# Designing an antibody Fv against a *Burkholderiaceae* copper chaperone

Target, a copper chaperone from Burkholderiaceae: MEFLLDHALDDEAARAVKHEIWRVDPDAKVQIDRATSRVTVDSWLFPEEFVVAFEDAGFTVRINDH

Starting Fv, heavy then light, each chain numbered sequentially: VH: EVQLVESGGGLVQPGGSLRLSCAASGFTLSTAYIHWVRQSPGKGLEWVARIYPNTGITRYADSVKGRFTISADTSKNTAYLQMNSLRAEDTAIYYCSRTERSPDKRIDYWGQGTLVTVSS VL: DIQMTQSPILLSASVGDRVTITCRASQDIKNYLAWYQQRTNGSPRLLIYSASNLQSGVPSRFSGSRSGTDFTLTISSLQPEDIADYYCQQYNTSLFTFGAGTKVEIK

Structure prediction before any mutation:
């Protein structure tokens, strides 16, 4: 699943994003493309679980689910 | 042995309310998604709602948003569907079902269903 | 919403026949397709997941395949206990959708 964040990710923001994803699913595989603000998550959970986590961490996100 | 047992179905008038229960056994409710899926002669199988009891995050079909509420009580290992403002179109057999951790997000178990009839 | 168009609506076949049921998705769902069996007065039972994977405890005469957005459930040799309704379901999105079903009967 892929998420688009509304602003660029520096090192601190990228660590925060990974922390929130792993809080929801500790076994998730995460890839971050900082240049495009894209986050790819491989998880058994549905995207809404991670949208709430991102929003709780102060990010605005959109699911790229096509 | 995994089991899901629905209860609380019955006859109700339009505009009325019912609360369905889904008692789970053989697994811990917080480790899985619980879905409600309904079946009617007119619409076949229709997914209604989902909860992940671990996070409490819910999702609803557009046809029931604002009228139905899914919830879970992990201390009783039971999920619920509160159905308000019921309509004739809500007449169906209501199943609870489960998605547990797997390489995919499949529904692997279904309960026996409980009948809801909405009729004047 | 992703629409699942299932055919045929009714399939009459003899015991021992090879039968096929098709399901078409309105958009790409990758391999996220399941097949369910529902016998009279029963609840749905998972047969196939991820388009082609046989669920544990399901007889090997059942198989599934994918070609693009077209999916097929095959029963290699129809048995009397296979009289049931069969449903496809997509789970590529979080809003699950089902095919309208196929009734399989013995003629």
């Amino acid at each position: 699943m892929e998420f688009l964040l509304d602003h660029a990710l520096d090192d601190e923001a990228a660590r925060a994003v990974k922390h929130e994803i792993w809080r929801v699913d500790p076994d998730a595989k995460v890839q971050i493309d900082r240049a495009t603000s894209r986050v790819t998550v491989d998880s058994w959970l549905f995207p809404e679980e991670f949208v709430v986590a991102f929003e709780d961490a102060g990010f605005t996100v959109r699911i790229n689910d096509h | 042995e995994v089991q899901l047992v629905e209860s609380g179905g019955g006859l109700v008038q339009p505009g009325g309310s019912l609360r369905l229960s889904c008692a789970a056994s053989g697994f811990t409710l917080s480790t899985a998604y619980i879905h409600w899926v309904r079946q009617s002669p007119g619409k076949g199988l229709e997914w209604v709602a989902r909860i992940y009891p671990n996070t409490g995050i819910t999702r609803y079909a557009d046809s029931v948003k604002g009228r139905f509420t899914i919830s879970a009580d992990t201390s009783k290992n039971t999920a619920y569907l509160q159905m308000n403002s019921l309509r004739a179109e809500d007449t169906a057999i209501y199943y609870c079902s489960r998605t547990e951790r797997s390489p995919d997000k499949r529904i692997d178990y279904w309960g026996q269903g409980t009948l809801v009839t909405v009729s004047s | 919403d992703i629409q699942m168009t299932q055919s045929p609506i009714l399939l009459s076949a003899s015991v021992g026949d090879r039968v096929t049921i098709t399901c078409r998705a309105s958009q790409d769902i990758k391999n996220y397709l399941a097949w369910y069996q529902q016998r009279t007065n029963g609840s749905p039972r998972l047969l196939i997941y991820s388009a082609s994977n046989l669920q544990s405890g399901v007889p090997s005469r059942f198989s599934g395949s994918r070609s693009g957005t077209d999916f097929t459930l095959t029963i290699s040799s129809l048995q009397p206990e296979d009289i049931a309704d069969y449903y496809c379901q997509q789970y590529n999105t979080s809003l699950f959708t089902f095919g309208a079903g196929t009734k399989v009967e013995i003629k």

Every structure and ranking below is computed, not measured: the effect of each sequence change was read from how a structure prediction model scored the interface.

## 1. Heavy positions 32 and 33

The first candidate carried two heavy-chain mutations in CDR-H1: A to S at position 32 and Y to F at position 33. It ranked level with the starting design, which remained the parent.

Heavy Y33 lay against the target's W44, L45, F46 and E49, with predicted hydrogen bonds to the F46 backbone and to E49. Phenylalanine lost both bonds but kept all four packing contacts. The likely lesson is that the aromatic ring matters more here than the hydroxyl. Heavy A32 had only grazed W44, and serine made no lasting contact.

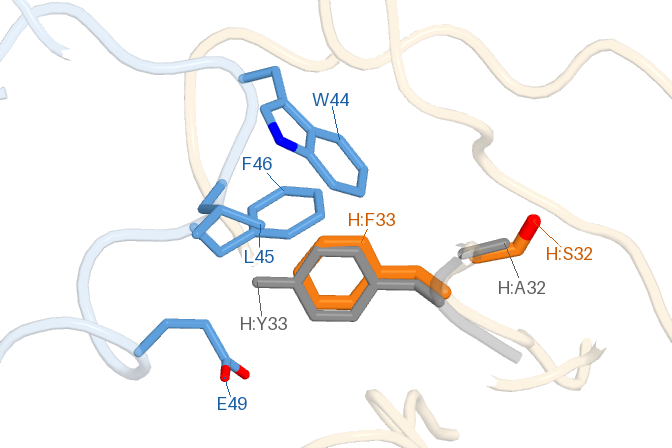
Heavy Y to F at position 33 and A to S at position 32, near target W44, L45, F46 and E49; the old side chains are gray, the new ones orange and the target blue. Here and below, any dashes link polar atoms that lie close in one sampled model; the text goes by what most predictions agree on, which may be fewer bonds.

## 2. Heavy position 57 and light position 92

This candidate paired I to T at heavy position 57, in CDR-H2, with N to Y at light position 92, in CDR-L3. It ranked higher than the parent and replaced it.

Heavy I57 had packed on the target's E48, E49 and V52; threonine touched only E48. A small polar residue probably suits this glutamate-rich spot better than a greasy one. Light Y92 found no steady partner at this stage. Nearby, heavy R59 gained a salt bridge with D65, while heavy R101 lost its bridge to D25. The two mutations were never separated, so neither can claim the gain.

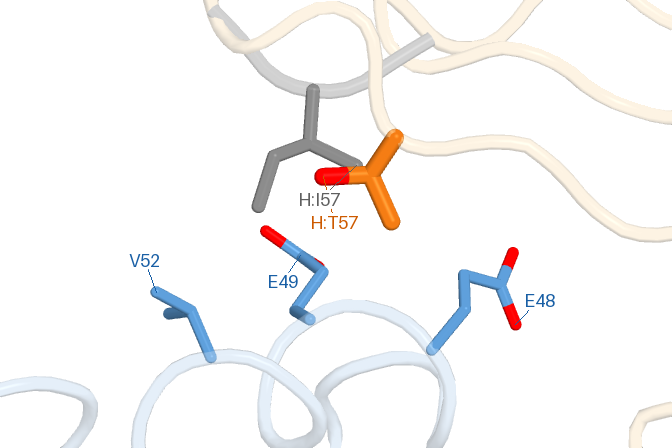
Heavy I to T at position 57, with target E48, E49 and V52.

## 3. Heavy positions 50 and 102

Next came R to S at heavy position 50, in CDR-H2, together with S to R at heavy position 102, in CDR-H3. The candidate ranked far lower, and the parent stayed.

In the parent, heavy R50 packed on F46 and formed a salt bridge with the target's E48, which serine is too short and uncharged to replace. Heavy S102 only brushed W44. The model could not place this candidate with confidence, so its new contacts can't be read, and the drop can't be pinned on either mutation.

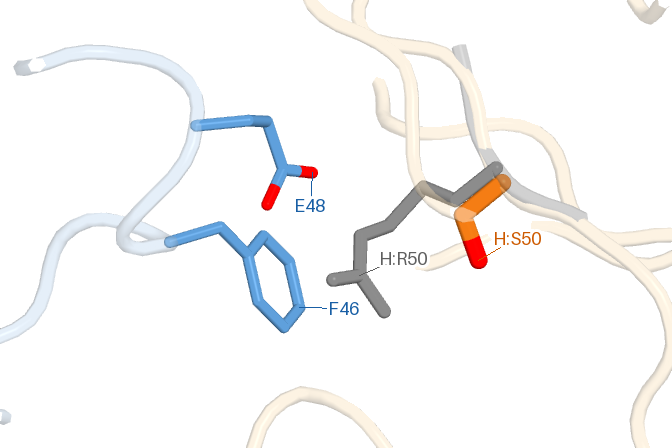
Heavy R to S at position 50, laid onto the earlier design's pose, with target F46 and E48.

## 4. Heavy position 59 and light position 94

Here R to L at heavy position 59, in CDR-H2, was joined by S to N at light position 94, in CDR-L3. The candidate ranked far lower than the parent, which was kept.

Heavy R59 had packed on the target's E48 and I63 and bridged to D65. Leucine can still pack but cannot pair with an acid, a plausible part of the loss. Light S94 had packed on F46 and P47 and hydrogen-bonded to D65. Again no trustworthy pose emerged, so the two effects remain tangled.

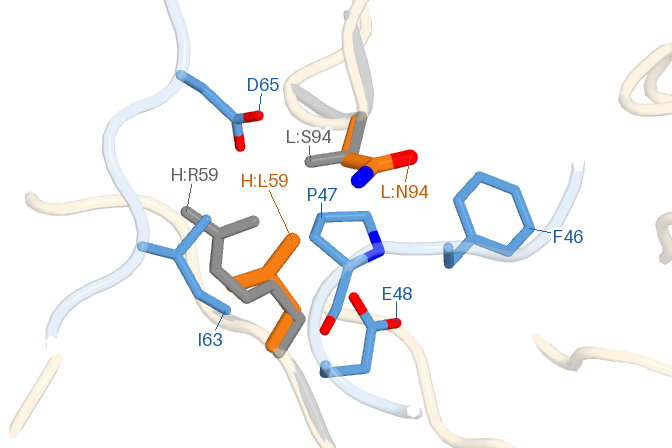
Heavy R to L at position 59 and light S to N at position 94, laid onto the earlier design's pose, with target F46, P47, E48, I63 and D65.

## 5. Heavy positions 54, 55 and 103, and light position 32

Four mutations arrived together: N to H at heavy position 54 and T to V at heavy position 55, both in CDR-H2; P to K at heavy position 103, in CDR-H3; and Y to D at light position 32, in CDR-L1. This candidate ranked higher and became the new parent.

Three of the four new side chains found partners. Heavy H54 hydrogen-bonded to the backbone of the target's R23 and packed on V24, heavy V55 also packed on V24, and heavy K103 traded proline's packing on W44 for a salt bridge with D42. Light position 32 touched nothing steadily before or after. The whole pose shifted, restoring the bridge from heavy R101 to D25 but costing the one from heavy R59 to D65. Opposite charges meeting at D42 probably helped, though the credit belongs to the set.

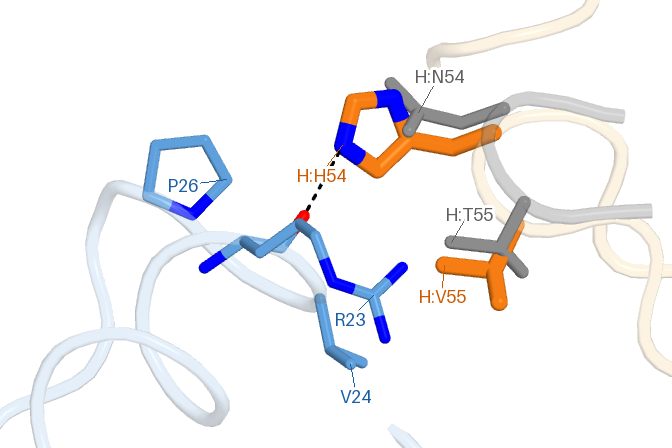
Heavy N to H at position 54 and T to V at position 55, with the old binder laid onto the new pose, near target R23, V24 and P26.

## 6. Heavy position 100 and light position 96

This candidate changed E to Y at heavy position 100, in CDR-H3, and F to Y at light position 96, in CDR-L3. It ranked higher than the parent and took its place.

The contacts hardly explain why. Heavy position 100 skimmed W44 with either residue, and light position 96 packed on the target's F46 with either ring. One possibility is that removing heavy E100's negative charge eased repulsion from a target surface rich in acids. The effect of light F to Y was not isolated.

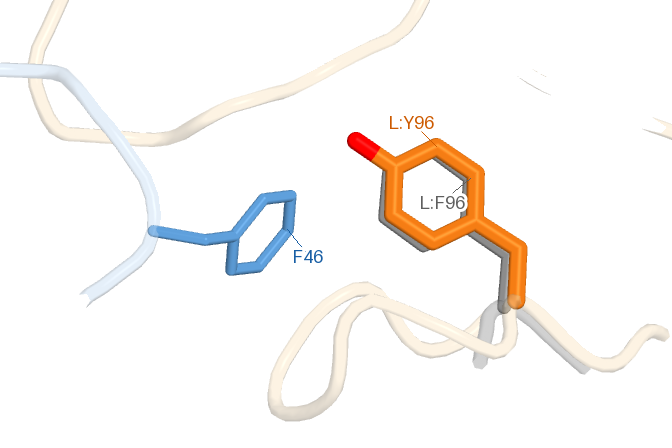
Light F to Y at position 96, with target F46.

## 7. Heavy positions 31, 54 and 102, and light position 92

The mutations were T to V at heavy position 31, H to W at heavy position 54, S to F at heavy position 102 and Y to H at light position 92. Together they ranked far lower, leaving the parent in place.

Heavy W54 kept the hydrogen bond to the R23 backbone and even added packing on P26. Heavy positions 31 and 102 grazed W44 as before. The visible loss was at light position 92, where tyrosine had packed on the target's H66 and histidine merely skimmed F46. That seems too little to account for so large a fall.

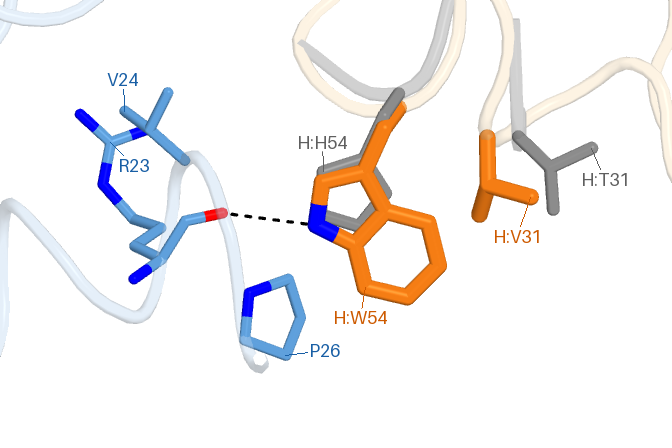
Heavy H to W at position 54 and T to V at position 31, with target R23, V24 and P26.

## 8. Heavy positions 33, 59 and 101, and light position 91

This set comprised Y to L at heavy position 33, R to N at heavy position 59, R to K at heavy position 101 and Y to R at light position 91. It ranked far lower, and the parent held.

Heavy L33 kept the packing on W44, L45, F46 and E49 but lost the ring and both hydrogen bonds. Heavy N59 lost the salt bridge with E48. Heavy K101, though still positive, no longer bridged to D25 or D27, and heavy R50 lost its bridge to E48 as well. Losing so many charge pairs at once is a reasonable explanation, but the share of each mutation is unknown.

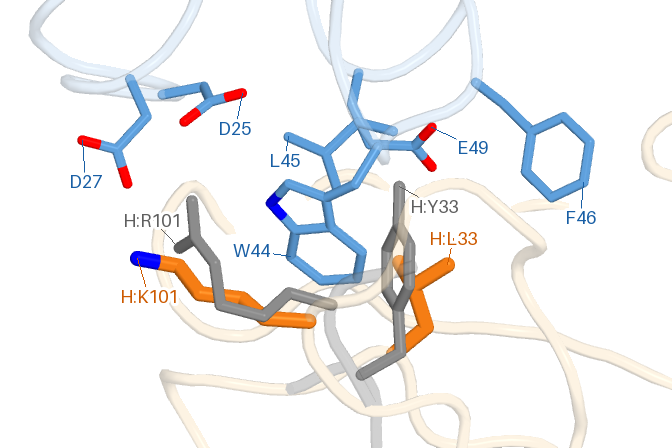
Heavy Y to L at position 33 and R to K at position 101, with target D25, D27, W44, L45, F46 and E49.

## 9. Heavy positions 52, 54 and 101, and light position 96

The next candidate combined Y to V at heavy position 52, H to R at heavy position 54, R to A at heavy position 101 and Y to M at light position 96. It ranked far lower than the parent, which was retained.

Heavy Y52 had packed on V24, W44, L45 and E49 and hydrogen-bonded to the V24 backbone; heavy R101 had bridged to D25 and D27. Valine has no ring or hydroxyl, and alanine has no charge, so both roles were probably lost. With no reliable pose, that remains an inference.

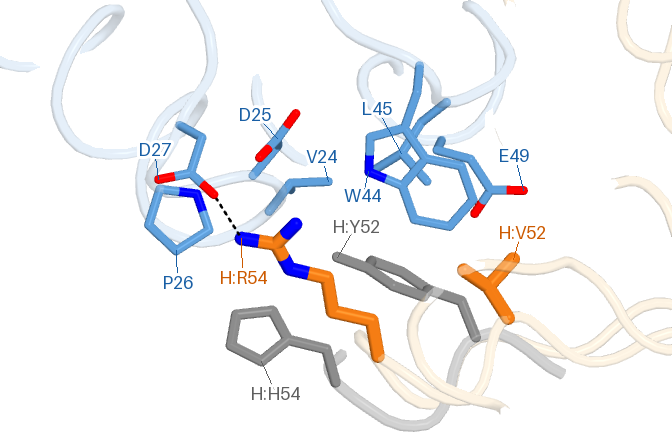
Heavy Y to V at position 52 and H to R at position 54, with target V24, D25, P26, D27, W44, L45 and E49.

## 10. Heavy positions 31, 50 and 100, and light position 92

Here T to A at heavy position 31, R to S at heavy position 50 and Y to G at heavy position 100 were combined with Y to E at light position 92. The candidate ranked level with the parent, which stayed.

Heavy S50 gave up the packing on F46 and the salt bridge with E48, yet the ranking held. Heavy R59, which already bridged to E48, now packed on it too and may have compensated. Light E92 lost the contact with H66. Heavy R50 therefore looks less essential than its contacts suggest.

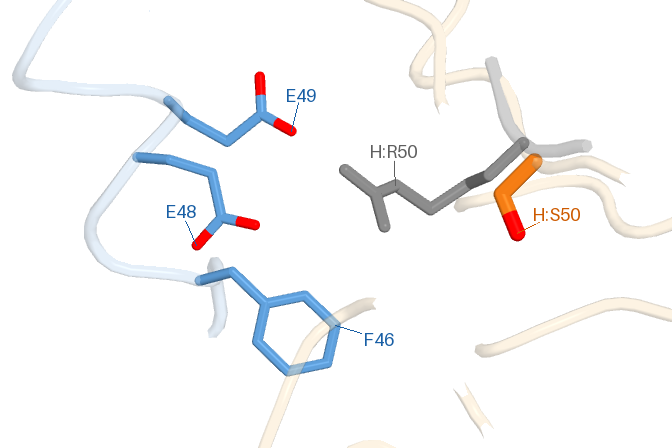
Heavy R to S at position 50, with target F46, E48 and E49.

## 11. Heavy position 31 and light position 53

This candidate had T to N at heavy position 31, in CDR-H1, and N to T at light position 53, in CDR-L2. It ranked about even with the parent, so nothing was carried forward.

Heavy position 31 grazed W44 with either residue, and light position 53 had no steady target contact. Swapping one small polar side chain for another at the margin appears to change little.

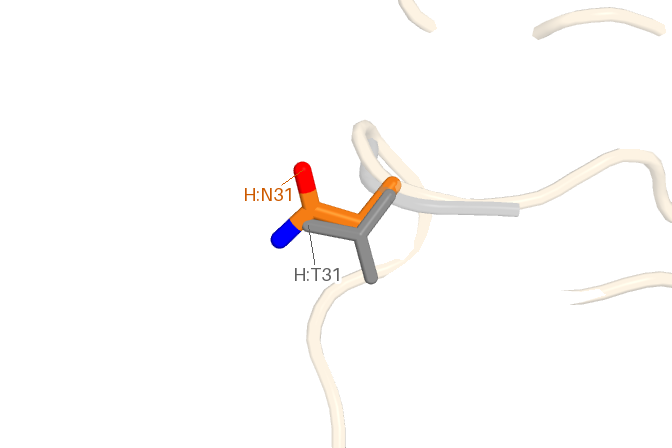
Heavy T to N at position 31, with no target residue close enough to be drawn.

## 12. Heavy position 54 and light position 92

H to N at heavy position 54 was paired with Y to F at light position 92. The candidate ranked lower, and the parent remained.

Heavy N54 moved its hydrogen bond from the backbone of R23 to that of V24. Light F92 lost the packing on H66 and only brushed F46. That second loss can't be the whole story, since glutamate lost the same contact in the tenth candidate without a drop. The contacts leave the cause open.

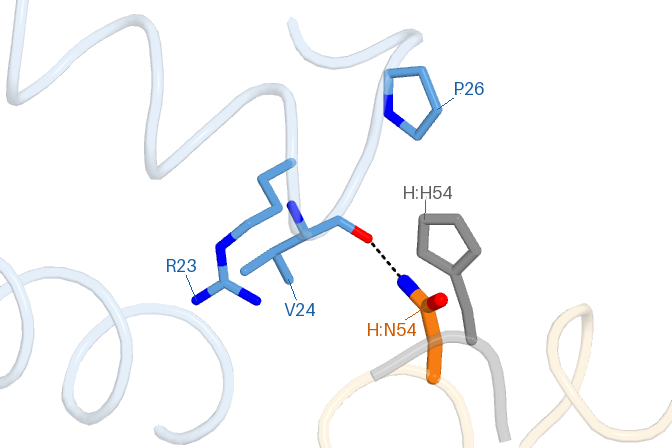
Heavy H to N at position 54, with target R23, V24 and P26.

## 13. Heavy positions 33, 55 and 103, and light position 92

The four mutations were Y to M at heavy position 33, V to F at heavy position 55, K to D at heavy position 103 and Y to T at light position 92. The result ranked far lower, and the parent was unchanged.

The clearest problem is charge: heavy K103 had bridged to the target's D42, and aspartate would put negative against negative. Heavy M33 also gave up the aromatic ring. No confident pose supports a finer division of blame.

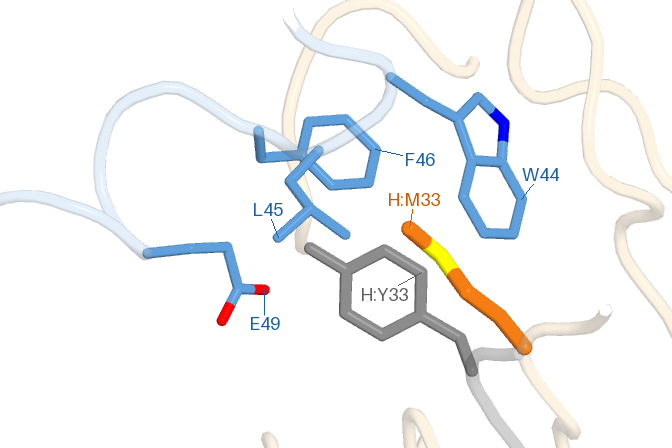
Heavy Y to M at position 33, with target W44, L45, F46 and E49.

## 14. Heavy positions 59 and 101

This candidate replaced two heavy-chain arginines: R to F at position 59 and R to L at position 101. It ranked lower than the parent, which was kept.

Heavy F59 still packed on E48 and heavy L101 still packed on W44, but the salt bridges to E48, D25 and D27 were gone, as was the one from heavy R50 to E48. Greasy contact apparently doesn't make up for lost charge pairing.

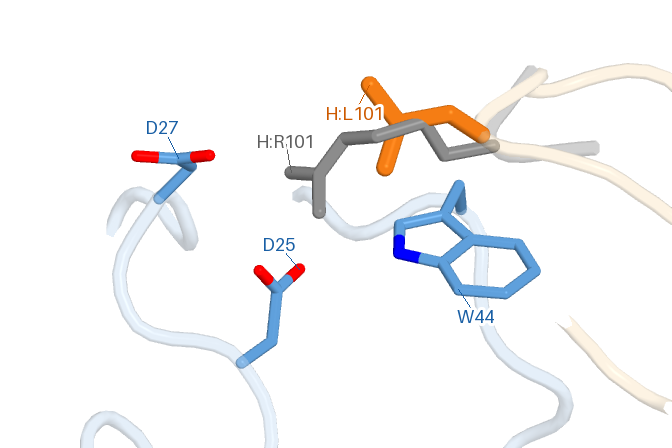
Heavy R to L at position 101, with target D25, D27 and W44.

## 15. Heavy position 29 and light position 53

The mutations were L to I at heavy position 29, in CDR-H1, and N to T at light position 53, in CDR-L2. The candidate ranked on a par with the parent, which stayed.

Neither position made steady contact with the target before or after, and both swaps were mild, so a flat result is unsurprising.

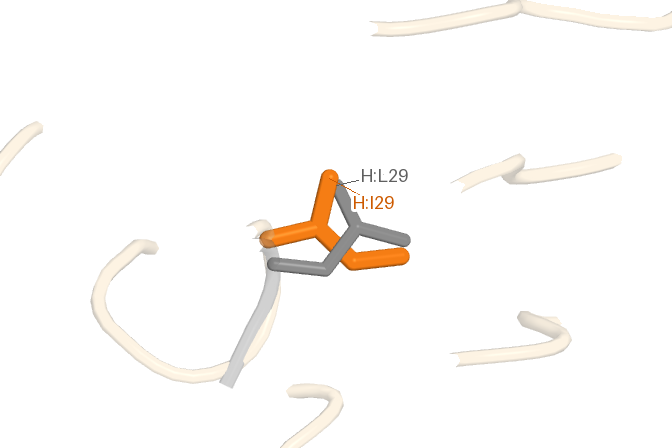
Heavy L to I at position 29, with no target residue close enough to be drawn.

## The final design

The sixth candidate finished as the overall best, ranking far higher than the starting design, with moderate confidence in its predicted interface.

Final Fv, heavy then light: VH: EVQLVESGGGLVQPGGSLRLSCAASGFTLSTAYIHWVRQSPGKGLEWVARIYPHVGTTRYADSVKGRFTISADTSKNTAYLQMNSLRAEDTAIYYCSRTYRSKDKRIDYWGQGTLVTVSS VL: DIQMTQSPILLSASVGDRVTITCRASQDIKNDLAWYQQRTNGSPRLLIYSASNLQSGVPSRFSGSRSGTDFTLTISSLQPEDIADYYCQQYYTSLYTFGAGTKVEIK

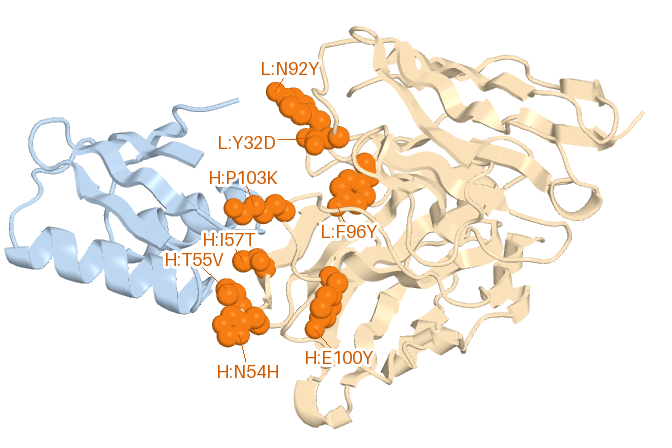
The whole final complex, with the target pale blue, the binder pale orange and the side chains that differ from the start as orange spheres.

## What this target wants from a binder

The predictions favor a mostly heavy-chain interface that matches aromatics to the W44, L45 and F46 loop and positive charge to the acids around it. At heavy position 33, an aromatic ring is the safe choice: phenylalanine held level, while leucine and methionine appeared only in candidates that fell far. Heavy Y52 contacts the same loop and is best kept, though its one replacement came in mixed company.

Heavy R59 and R101 look best left as arginine, facing E48 and the D25 and D27 pair. Every candidate that replaced either one ranked lower, always alongside other mutations. Heavy K103 suits D42, and an acid there is a poor bet. Heavy R50 is more negotiable, since serine was tolerated in one of its two combinations.

Small or modest polar residues look suitable at heavy positions 54 and 57, with histidine the best seen at 54, while valine at heavy position 55 fits against V24. On the light chain, an aromatic at position 96 packs on F46. Tyrosine at position 92 can reach H66, but that contact seems dispensable. What to avoid is trading arginines for greasy or neutral side chains, or placing negative charge opposite the target's acids.